Researcher: The target is a DUF4440 domain-containing protein from Xanthomonadales, possibly one domain of it: MTTRAEILELERAFWQAMVDQQPTKAAALLPEKASMVSMYGVHHFSPAEYVAMAEQGTARVTGFSFSDEEVFFPIDDVAILTYKVRQNFEVDGKPQEMICFDSTTWAKRDGKWLAAAHTETPAQQGKPA

The starting nanobody, numbered sequentially along its chain, is: QVQLQESGGGLVQAGGSLRLSCAGSGRTFSIYPIAWFRQAPGKEREFVSSISSDSGSIVYRDSVKGRFTIARDNAANAVYLQMNSLKPEDTAVYYCAAVKVYVDALYWGQGTQVTVSS

In silico complex, binder last:
């Protein structure tokens, strides 16, 4: 039985791979079609597309802290994680911080959990990072 | 790194039209969602419009809906903002930005000035 703690470890592994600038490790947690929903609309991407985007050198996550984490399993092979994140990142070398409400839908296929859908909503109205 | 270059700004009379272009380097441009923002003197930068990589998701700020049209041509590595029925309140520096997925971080272009005279 997959537990709440295991799903949280997977989400942290994704974020830590971003902090560590190891996009192939993050992409290993993605299915062939993943989605992102945010104030900028709906976007679909593959692991290869994720790696290509992440290898641009001027915007990177430098730290993160989760709070208010909740996980539920609507069915055994699907986990929905919701959380608040304080994220630190750099754009063109300038540090920034943003607080968001995030969700990730993790789906299990062939014994492996994959981050199928991610949403992010800023805790503050509509301002760009 | 992804590099963005805006063009097409200028001086135009109220009621006129301009077409802005956002050109990107390399094939990685075509996989990014692209957004337009604008910043008037003394004001915060504000969202104008966005388009997903496959053009399937398009968002407009309410004040430009019906006047502005965003489109993309991935073969040309470009996104366009057609601005019709321009008003003096549309005067601003317009920026395009590439949206990093999984987090809401933006890669900004240099900006292009749009000035709408009354």
């Amino acid at each position: 039985m997959t537990t709440r703690a295991e799903i949280l470890e997977l989400e942290r592994a994704f974020w830590q791979a971003m902090v560590d600038q190891q996009p192939t490790k993050a992409a290993a947690l993605l299915p062939e079609k993943a989605s992102m929903v945010s104030m900028y609309g709906v976007h679909h991407f593959s692991p290869a597309e994720y790696v290509a985007m992440a290898e641009q050198g001027t915007a990177r996550v430098t730290g993160f802290s989760f709070s208010d984490e909740e996980v539920f399993f609507p069915i055994d092979d699907v986990a929905i994680l919701t959380y608040k994140v304080r994220q630190n990142f750099e754009v063109d070398g300038k540090p920034q911080e943003m607080i968001c409400f995030d969700s990730t839908t993790w789906a299990k296929r062939d014994g492996k959990w994959l981050a199928a859908a991610h949403t992010e909503t800023p805790a503050q109205q509509g301002k760009p990072a | 790194q992804v590099q963005l270059q805006e063009s097409g700004g200028g001086l135009v009379q109220a009621g006129g039209s301009l077409r802005l272009s956002c050109a990107g380097s390399g094939r990685t441009f075509s996989i990014y969602p692209i957004a337009w923002f604008r910043q008037a003197p003394g004001k915060e930068r504000e969202f104008v419009s966005s388009i997903s990589s496959d053009s399937g998701s398009i968002v407009y700020r309410d004040s430009v809906k019906g006047r502005f049209t965003i489109a993309r041509d991935n073969a040309a590595n470009a996104v366009y903002l057609q601005m019709n029925s321009l008003k003096p309140e549309d005067t601003a520096v317009y920026y395009c930005a590439a949206v990093k997925v999984y987090v809401d971080a933006l890669y900004w272009g240099q900006g292009t000035q749009v000035t709408v005279s009354s």

Modeller: All structures and binding changes here are computer predictions, with nothing measured in the lab.

Researcher: The first variant takes the nanobody's threonine 28 to asparagine in CDR1 and serine 57 to tryptophan in CDR2. Thr28 hydrogen-bonds to the target's Gln56, and Ser57 to the backbone of its Val42. What happens?

Modeller: The pair ranks worse and is dropped. Asn28 still touches Gln56, and Trp57 lies against the target's Val42 and His44, but both hydrogen bonds disappear. The extra bulk may not make up for them.

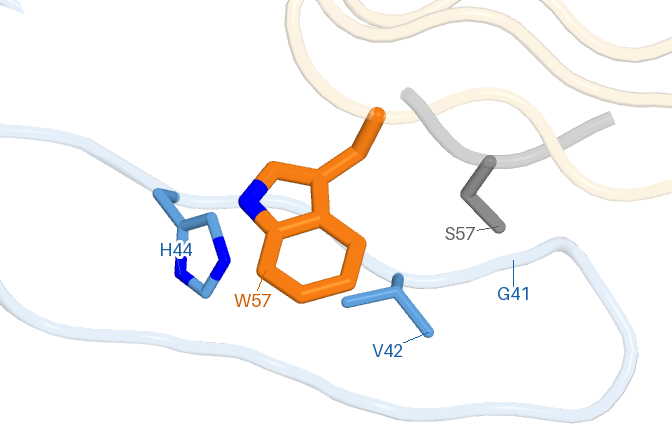
Serine 57 to tryptophan near Val42 and His44, with the old side chain gray, the new one orange and target residues blue. Only one of the repeated predictions is pictured each time, with dashes for its possible hydrogen bonds; the text goes by what most predictions agree on, which may be fewer bonds.

Researcher: What about alanine 105 to leucine in CDR3? The alanine touches the target's Phe89.

Modeller: Predicted binding is improved, and this becomes the parent sequence. Leu105 keeps Phe89 and also reaches the target's Ala59 and Arg60, probably filling space that a methyl group leaves open.

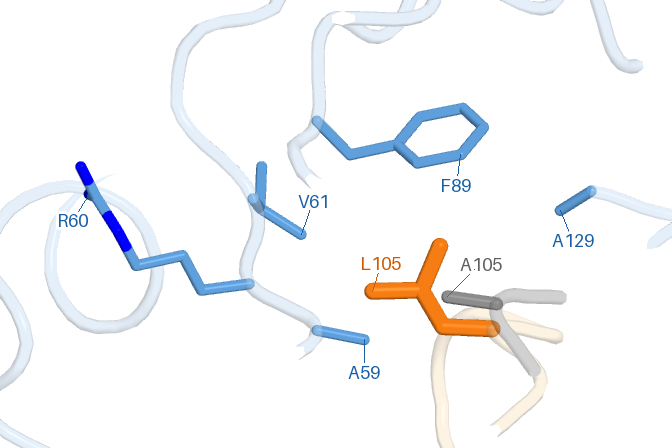
Alanine 105 to leucine beside the target's Ala59, Arg60 and Phe89.

Researcher: Next come proline 33 to phenylalanine and tyrosine 102 to phenylalanine. Pro33 rests on the target's His43. Tyr102, in CDR3, sits among its Phe14, Trp15, Met18 and His118 and hydrogen-bonds to Glu11 and Thr104.

Modeller: That variant underperforms badly in silico. Phe102 keeps the ring contacts but loses the bonds to Glu11 and Thr104, while Phe33 spreads along the target from Tyr40 to His43. Crowding in CDR1 or the missing hydroxyl could be responsible.

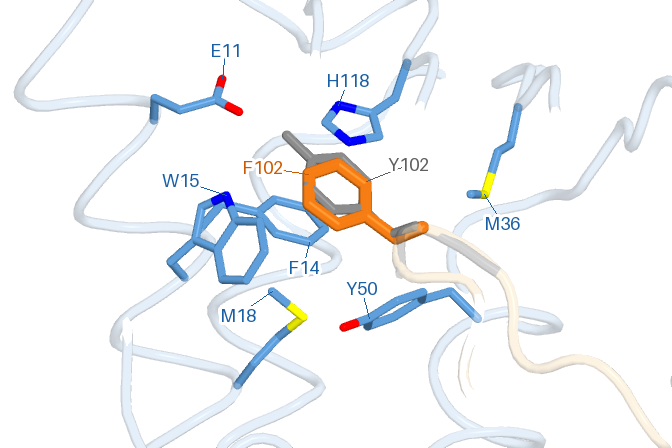
Tyrosine 102 to phenylalanine among the target's Glu11, Phe14, Trp15, Met18 and His118.

Researcher: And valine 101 to proline with leucine 106 to alanine? Val101 contacts the target's Met36, Phe45 and Met53, and Leu106 its Tyr40 and Pro128.

Modeller: Together they are predicted to be very harmful. Pro101 trades Met36 for the target's Tyr50, and Ala106 retains only Tyr40. Proline may distort CDR3, while alanine offers less hydrophobic surface.

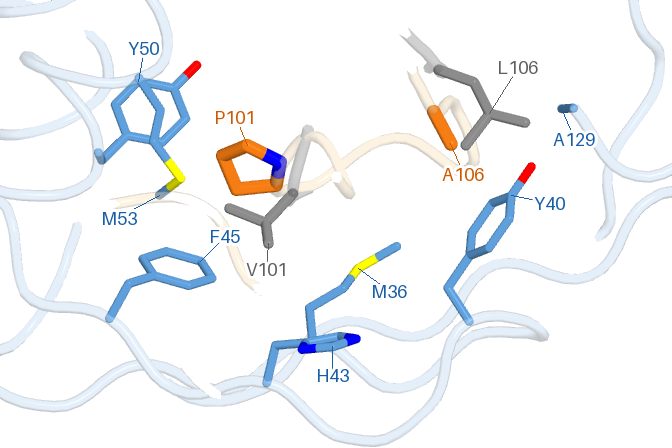
Valine 101 to proline and leucine 106 to alanine near the target's Met36, Tyr40, Phe45 and Met53.

Researcher: Take tyrosine 32 to aspartate and tyrosine 107 to isoleucine. Tyr32 lies on the target's Met53 and hydrogen-bonds to its backbone, while Tyr107 covers the target's Gly57 and Ala59.

Modeller: Predicted binding is sharply reduced. Asp32 only grazes Met53, and Ile107 hardly reaches the target's Thr58. Both broad rings are gone, and a carboxylate is probably a poor partner for methionine.

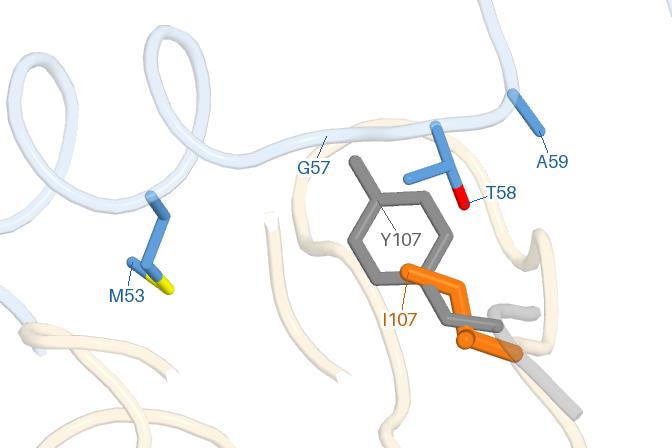
Tyrosine 107 to isoleucine by the target's Gly57, Thr58 and Ala59.

Researcher: How does tyrosine 102 to tryptophan fare alone? That is the ring beside the target's Phe14 and Trp15, bonded to Glu11 and Thr104.

Modeller: It ranks about the same, so the parent sequence stays. Trp102 loses those two bonds, keeps the ring contacts and the backbone bond to the target's His118, and adds Ala115. Wider packing seems to offset the missing hydroxyl.

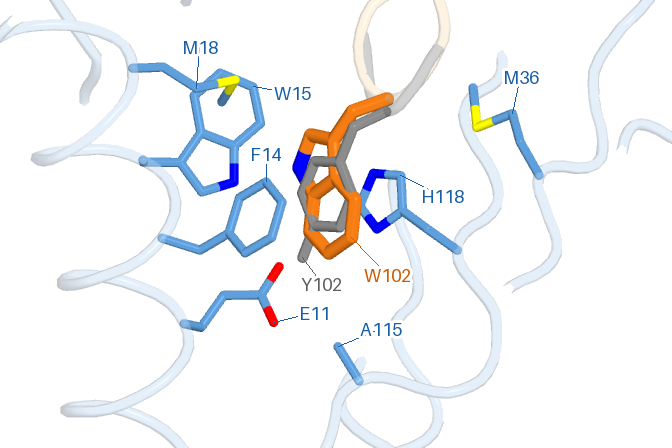
Tyrosine 102 to tryptophan among the target's Phe14, Trp15, Ala115 and His118.

Researcher: What of lysine 100 to proline? This CDR3 lysine touches the target's Ala54 and hydrogen-bonds to the backbone of Ala59.

Modeller: The mutation is predicted to be harmful. Pro100 makes neither contact and just brushes the target's Met53. The nanobody's Asp104 also loses its bond to the target's Ser38, suggesting that proline disturbs the loop further along.

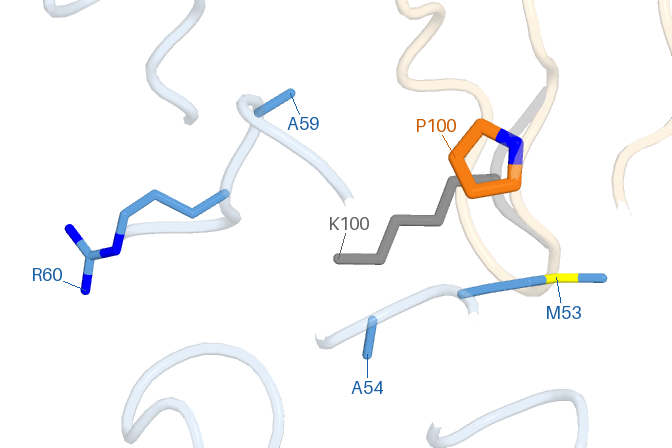
Lysine 100 to proline near the target's Met53, Ala54 and Ala59.

Researcher: Back in CDR1, consider isoleucine 31 to leucine. Ile31 leans on the target's Glu49, Ala52 and Met53.

Modeller: Predicted binding is essentially unchanged, and Ile31 stays. Leu31 gives up Ala52 but gains a backbone hydrogen bond to the target's His43. The two similarly sized hydrophobic residues appear to serve equally well.

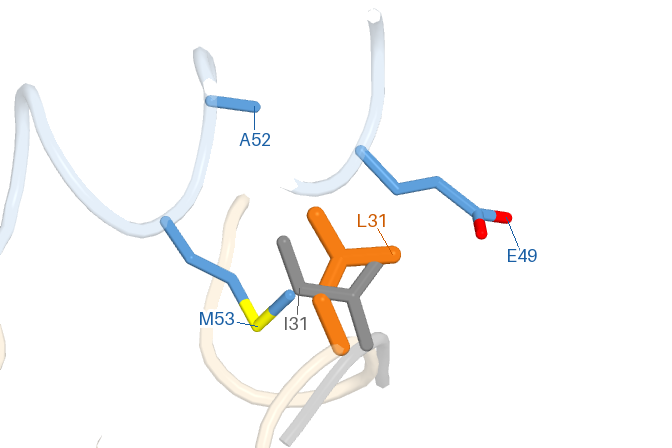
Isoleucine 31 to leucine against the target's Glu49, Ala52 and Met53.

Researcher: And tyrosine 32 to phenylalanine? The tyrosine both packs against the target's Met53 and bonds to its backbone.

Modeller: This outperforms the parent sequence in silico and replaces it. Phe32 loses the hydrogen bond, keeps Met53 and picks up the target's Gln56. The ring seems to be what matters, and it may settle better without a hydroxyl to accommodate.

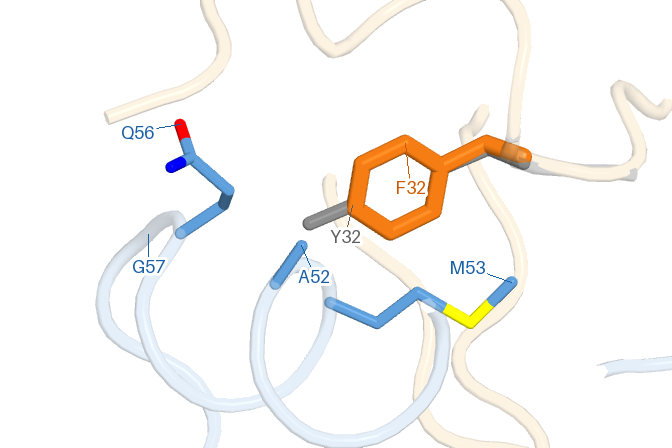
Tyrosine 32 to phenylalanine beside the target's Met53 and Gln56.

Researcher: Now valine 101 to lysine with tyrosine 102 to isoleucine. The valine sits against the target's Met36, Phe45 and Met53, and the tyrosine against its Phe14, Trp15, Met18 and His118.

Modeller: The variant ranks far worse. Lys101 gains a hydrogen bond to the target's Ser38, but brings a charge into largely nonpolar surroundings. Ile102 loses Trp15, Met18 and all of the tyrosine's hydrogen bonds. Either could be costly.

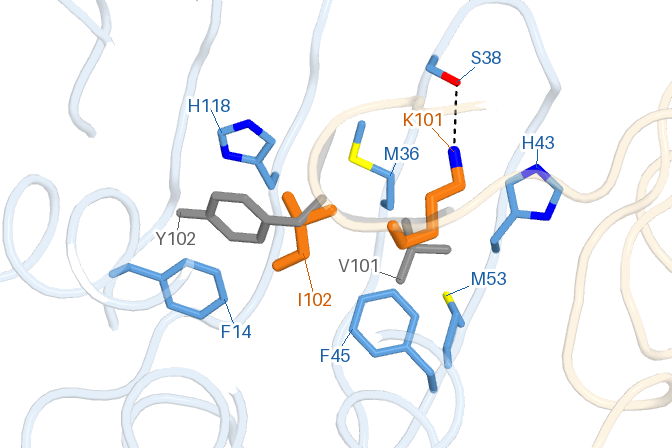
Valine 101 to lysine and tyrosine 102 to isoleucine near the target's Phe14, Ser38, Phe45 and His118.

Researcher: What about alanine 35 to tryptophan, at the end of CDR1? Ala35 touches the target's Tyr40.

Modeller: Predicted binding is greatly reduced. The complex has no reliable predicted arrangement, so the new contacts are unknown. Plausibly the indole takes up room that Tyr40 needs.

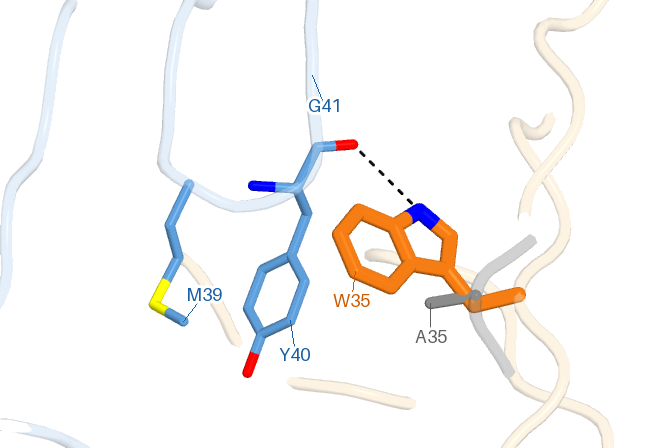
Alanine 35 to tryptophan by the target's Met39, Tyr40 and Gly41.

Researcher: Does isoleucine 31 to leucine behave differently with Phe32 next door? Ile31 still contacts the target's Glu49, Ala52 and Met53.

Modeller: It is again predicted to be harmless, with no gain, and is not kept. Leu31 makes the same exchange of Ala52 for a backbone bond to the target's His43, so this tolerance seems independent of the neighboring hydroxyl.

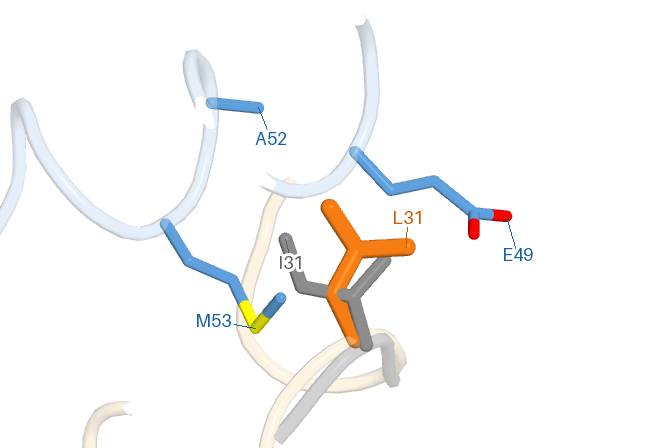
Isoleucine 31 to leucine near the target's Glu49, Ala52 and Met53.

Researcher: Consider tyrosine 102 to tryptophan with aspartate 104 to serine. Tyr102 bonds to the target's Glu11 and Thr104. Asp104 bonds to its Ser38, touches Tyr40 and lies near Glu120.

Modeller: The pair is predicted to be helpful, and both mutations enter the parent sequence. Trp102 packs broadly, reaching the target's Thr104 and Ala115. Ser104 gives up Ser38 but hydrogen-bonds to Glu120, replacing a close approach of two negative charges. Tryptophan alone made little difference earlier, which points toward the serine, though that mutation is never tested separately.

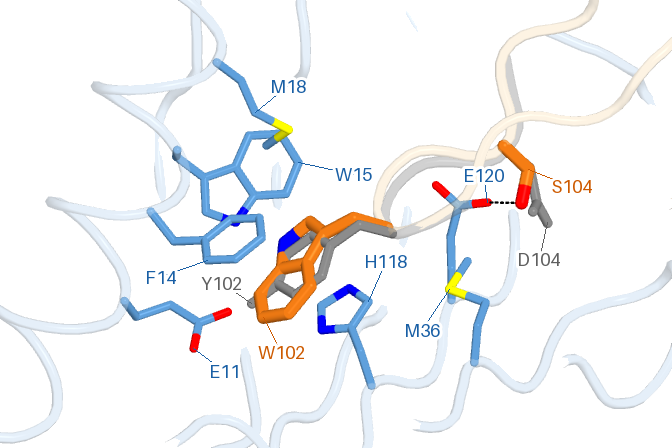
Tyrosine 102 to tryptophan and aspartate 104 to serine near the target's Phe14, Trp15, His118 and Glu120.

Researcher: Next are serine 57 to glycine and valine 101 to isoleucine. Ser57 bonds to the target's Val42 backbone, and Val101 now touches its Met36, His43, Phe45, Tyr50 and Met53.

Modeller: In silico, this underperforms by a wide margin. Gly57 has no lasting contact, and Ile101, although larger, loses Met36 and His43. Several nanobody contacts with the target's Met39 and Tyr40 also vanish. The missing hydrogen bond or a poorer fit at 101 may loosen the region.

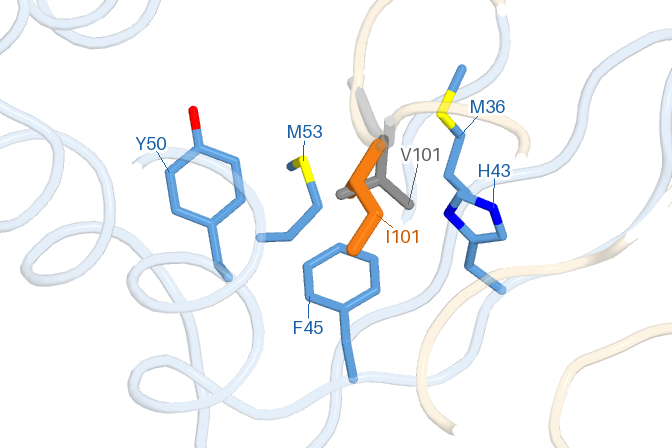
Valine 101 to isoleucine among the target's Met36, His43, Phe45, Tyr50 and Met53.

Researcher: And serine 50 to isoleucine in CDR2? Ser50 lies against the target's Tyr40 and hydrogen-bonds to its backbone.

Modeller: That ranks much worse. Ile50 still touches Tyr40 but cannot make the bond, and the nanobody's Ala35 and Phe47 both lose hold of that tyrosine. A small polar residue here probably helps seat the target loop.

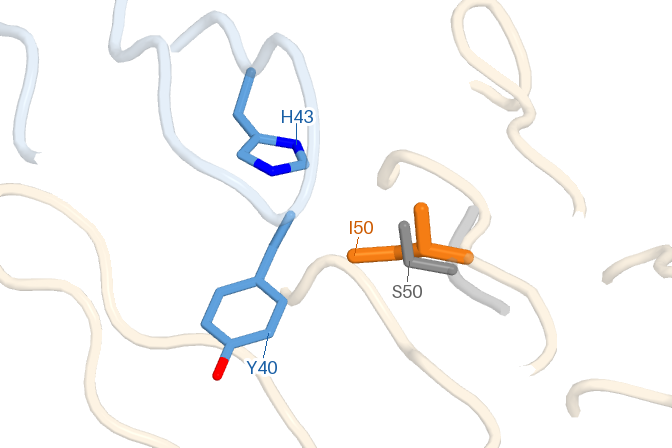
Serine 50 to isoleucine beside the target's Tyr40 and His43.

Researcher: How about proline 33 to glutamine, where the proline rests on the target's His43?

Modeller: It is predicted to be strongly harmful. Gln33 keeps His43 and even bonds to the target's Tyr40 backbone, but the nanobody's Ala35 loses Tyr40, and its Val101 loses Met36 and His43. As with phenylalanine earlier, a longer side chain may disrupt packing that compact, rigid proline supports.

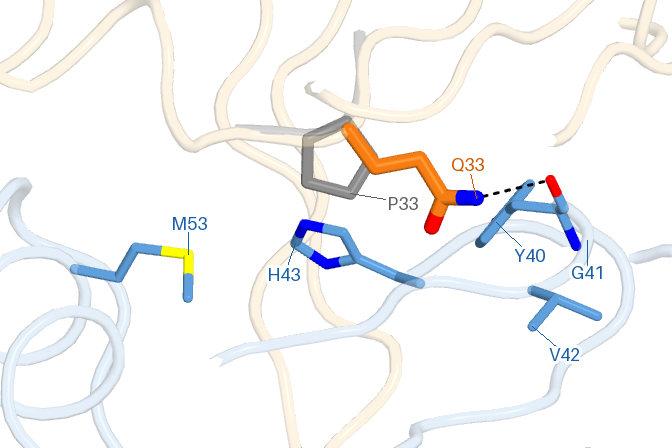
Proline 33 to glutamine near the target's Tyr40 and His43.

Researcher: Take lysine 100 to aspartate with tryptophan 102 to leucine. Lys100 bonds to the target's Ala59 backbone, and Trp102 nestles among its Phe14, Trp15, Met18 and His118.

Modeller: Predicted binding is severely reduced. The nanobody shifts, leaving Leu102 against the target's Tyr50, Ala54 and Met53, and Asp100 scarcely touching anything. Losing the large ring may unseat CDR3, though the charge reversal could contribute.

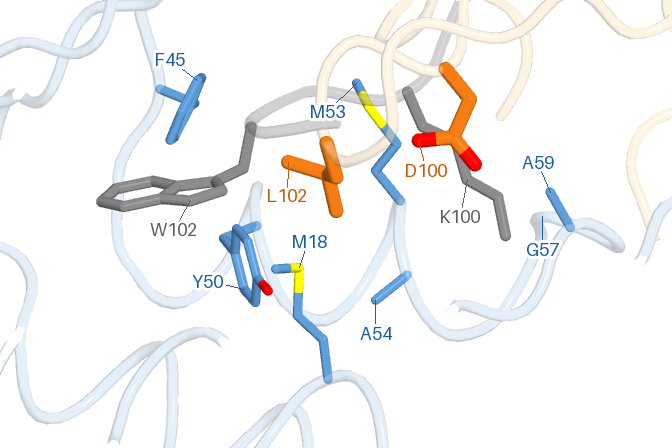
Lysine 100 to aspartate and tryptophan 102 to leucine near the target's Tyr50, Met53, Ala54 and Ala59.

Researcher: What about phenylalanine 32 to tryptophan with tryptophan 102 to isoleucine? Phe32 contacts the target's Met53 and Gln56, while Trp102 spans its Phe14, Trp15, Met18, Thr104, Ala115 and His118.

Modeller: This variant ranks far worse. Trp32 keeps Met53 and hydrogen-bonds to Gln56, but Ile102 loses Trp15, Thr104 and Ala115. That fits a need for a large ring at 102, although every aliphatic replacement there comes with a second mutation.

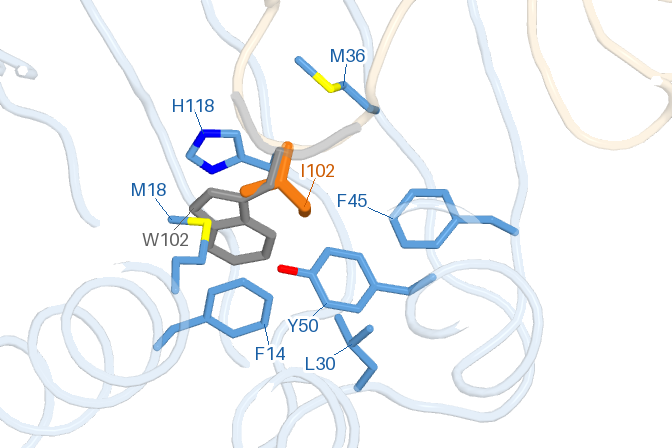
Tryptophan 102 to isoleucine among the target's Phe14, Met18, Phe45, Tyr50 and His118.

Researcher: Which design comes out best overall?

Modeller: The one carrying tyrosine 32 to phenylalanine, tyrosine 102 to tryptophan, aspartate 104 to serine and alanine 105 to leucine. It ranks far better than the start, with a confidently predicted interface: QVQLQESGGGLVQAGGSLRLSCAGSGRTFSIFPIAWFRQAPGKEREFVSSISSDSGSIVYRDSVKGRFTIARDNAANAVYLQMNSLKPEDTAVYYCAAVKVWVSLLYWGQGTQVTVSS

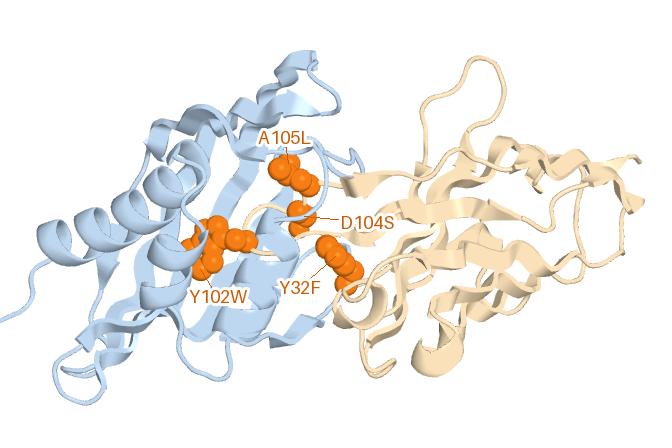
The final complex, with the target pale blue, the nanobody pale orange and the changed side chains as orange spheres.

Researcher: So what does this target want from a binder?

Modeller: The predictions favor a mostly hydrophobic CDR3. That means valine at 101 against the target's Met36 and Phe45, tyrosine or tryptophan at 102 against its Phe14, Trp15 and His118, and leucine at 105 against its Phe89. Serine at 104 appears to suit the target's Glu120 better than aspartate, and Lys100 is worth keeping for its bond to the Ala59 backbone.

In CDR1, they favor phenylalanine at 32 over the target's Met53, with isoleucine or leucine at 31. Along the target's stretch from Tyr40 to His43, they favor the nanobody's compact Pro33, Ala35 and Ser50, and probably Ser57, with both serines bonding to the target's backbone.

They argue against added bulk at 33, 35 and 50 and against proline at 100. Less certainly, because those mutations come in pairs, they argue against replacing Val101 or removing the aromatic rings at 32, 102 and 107.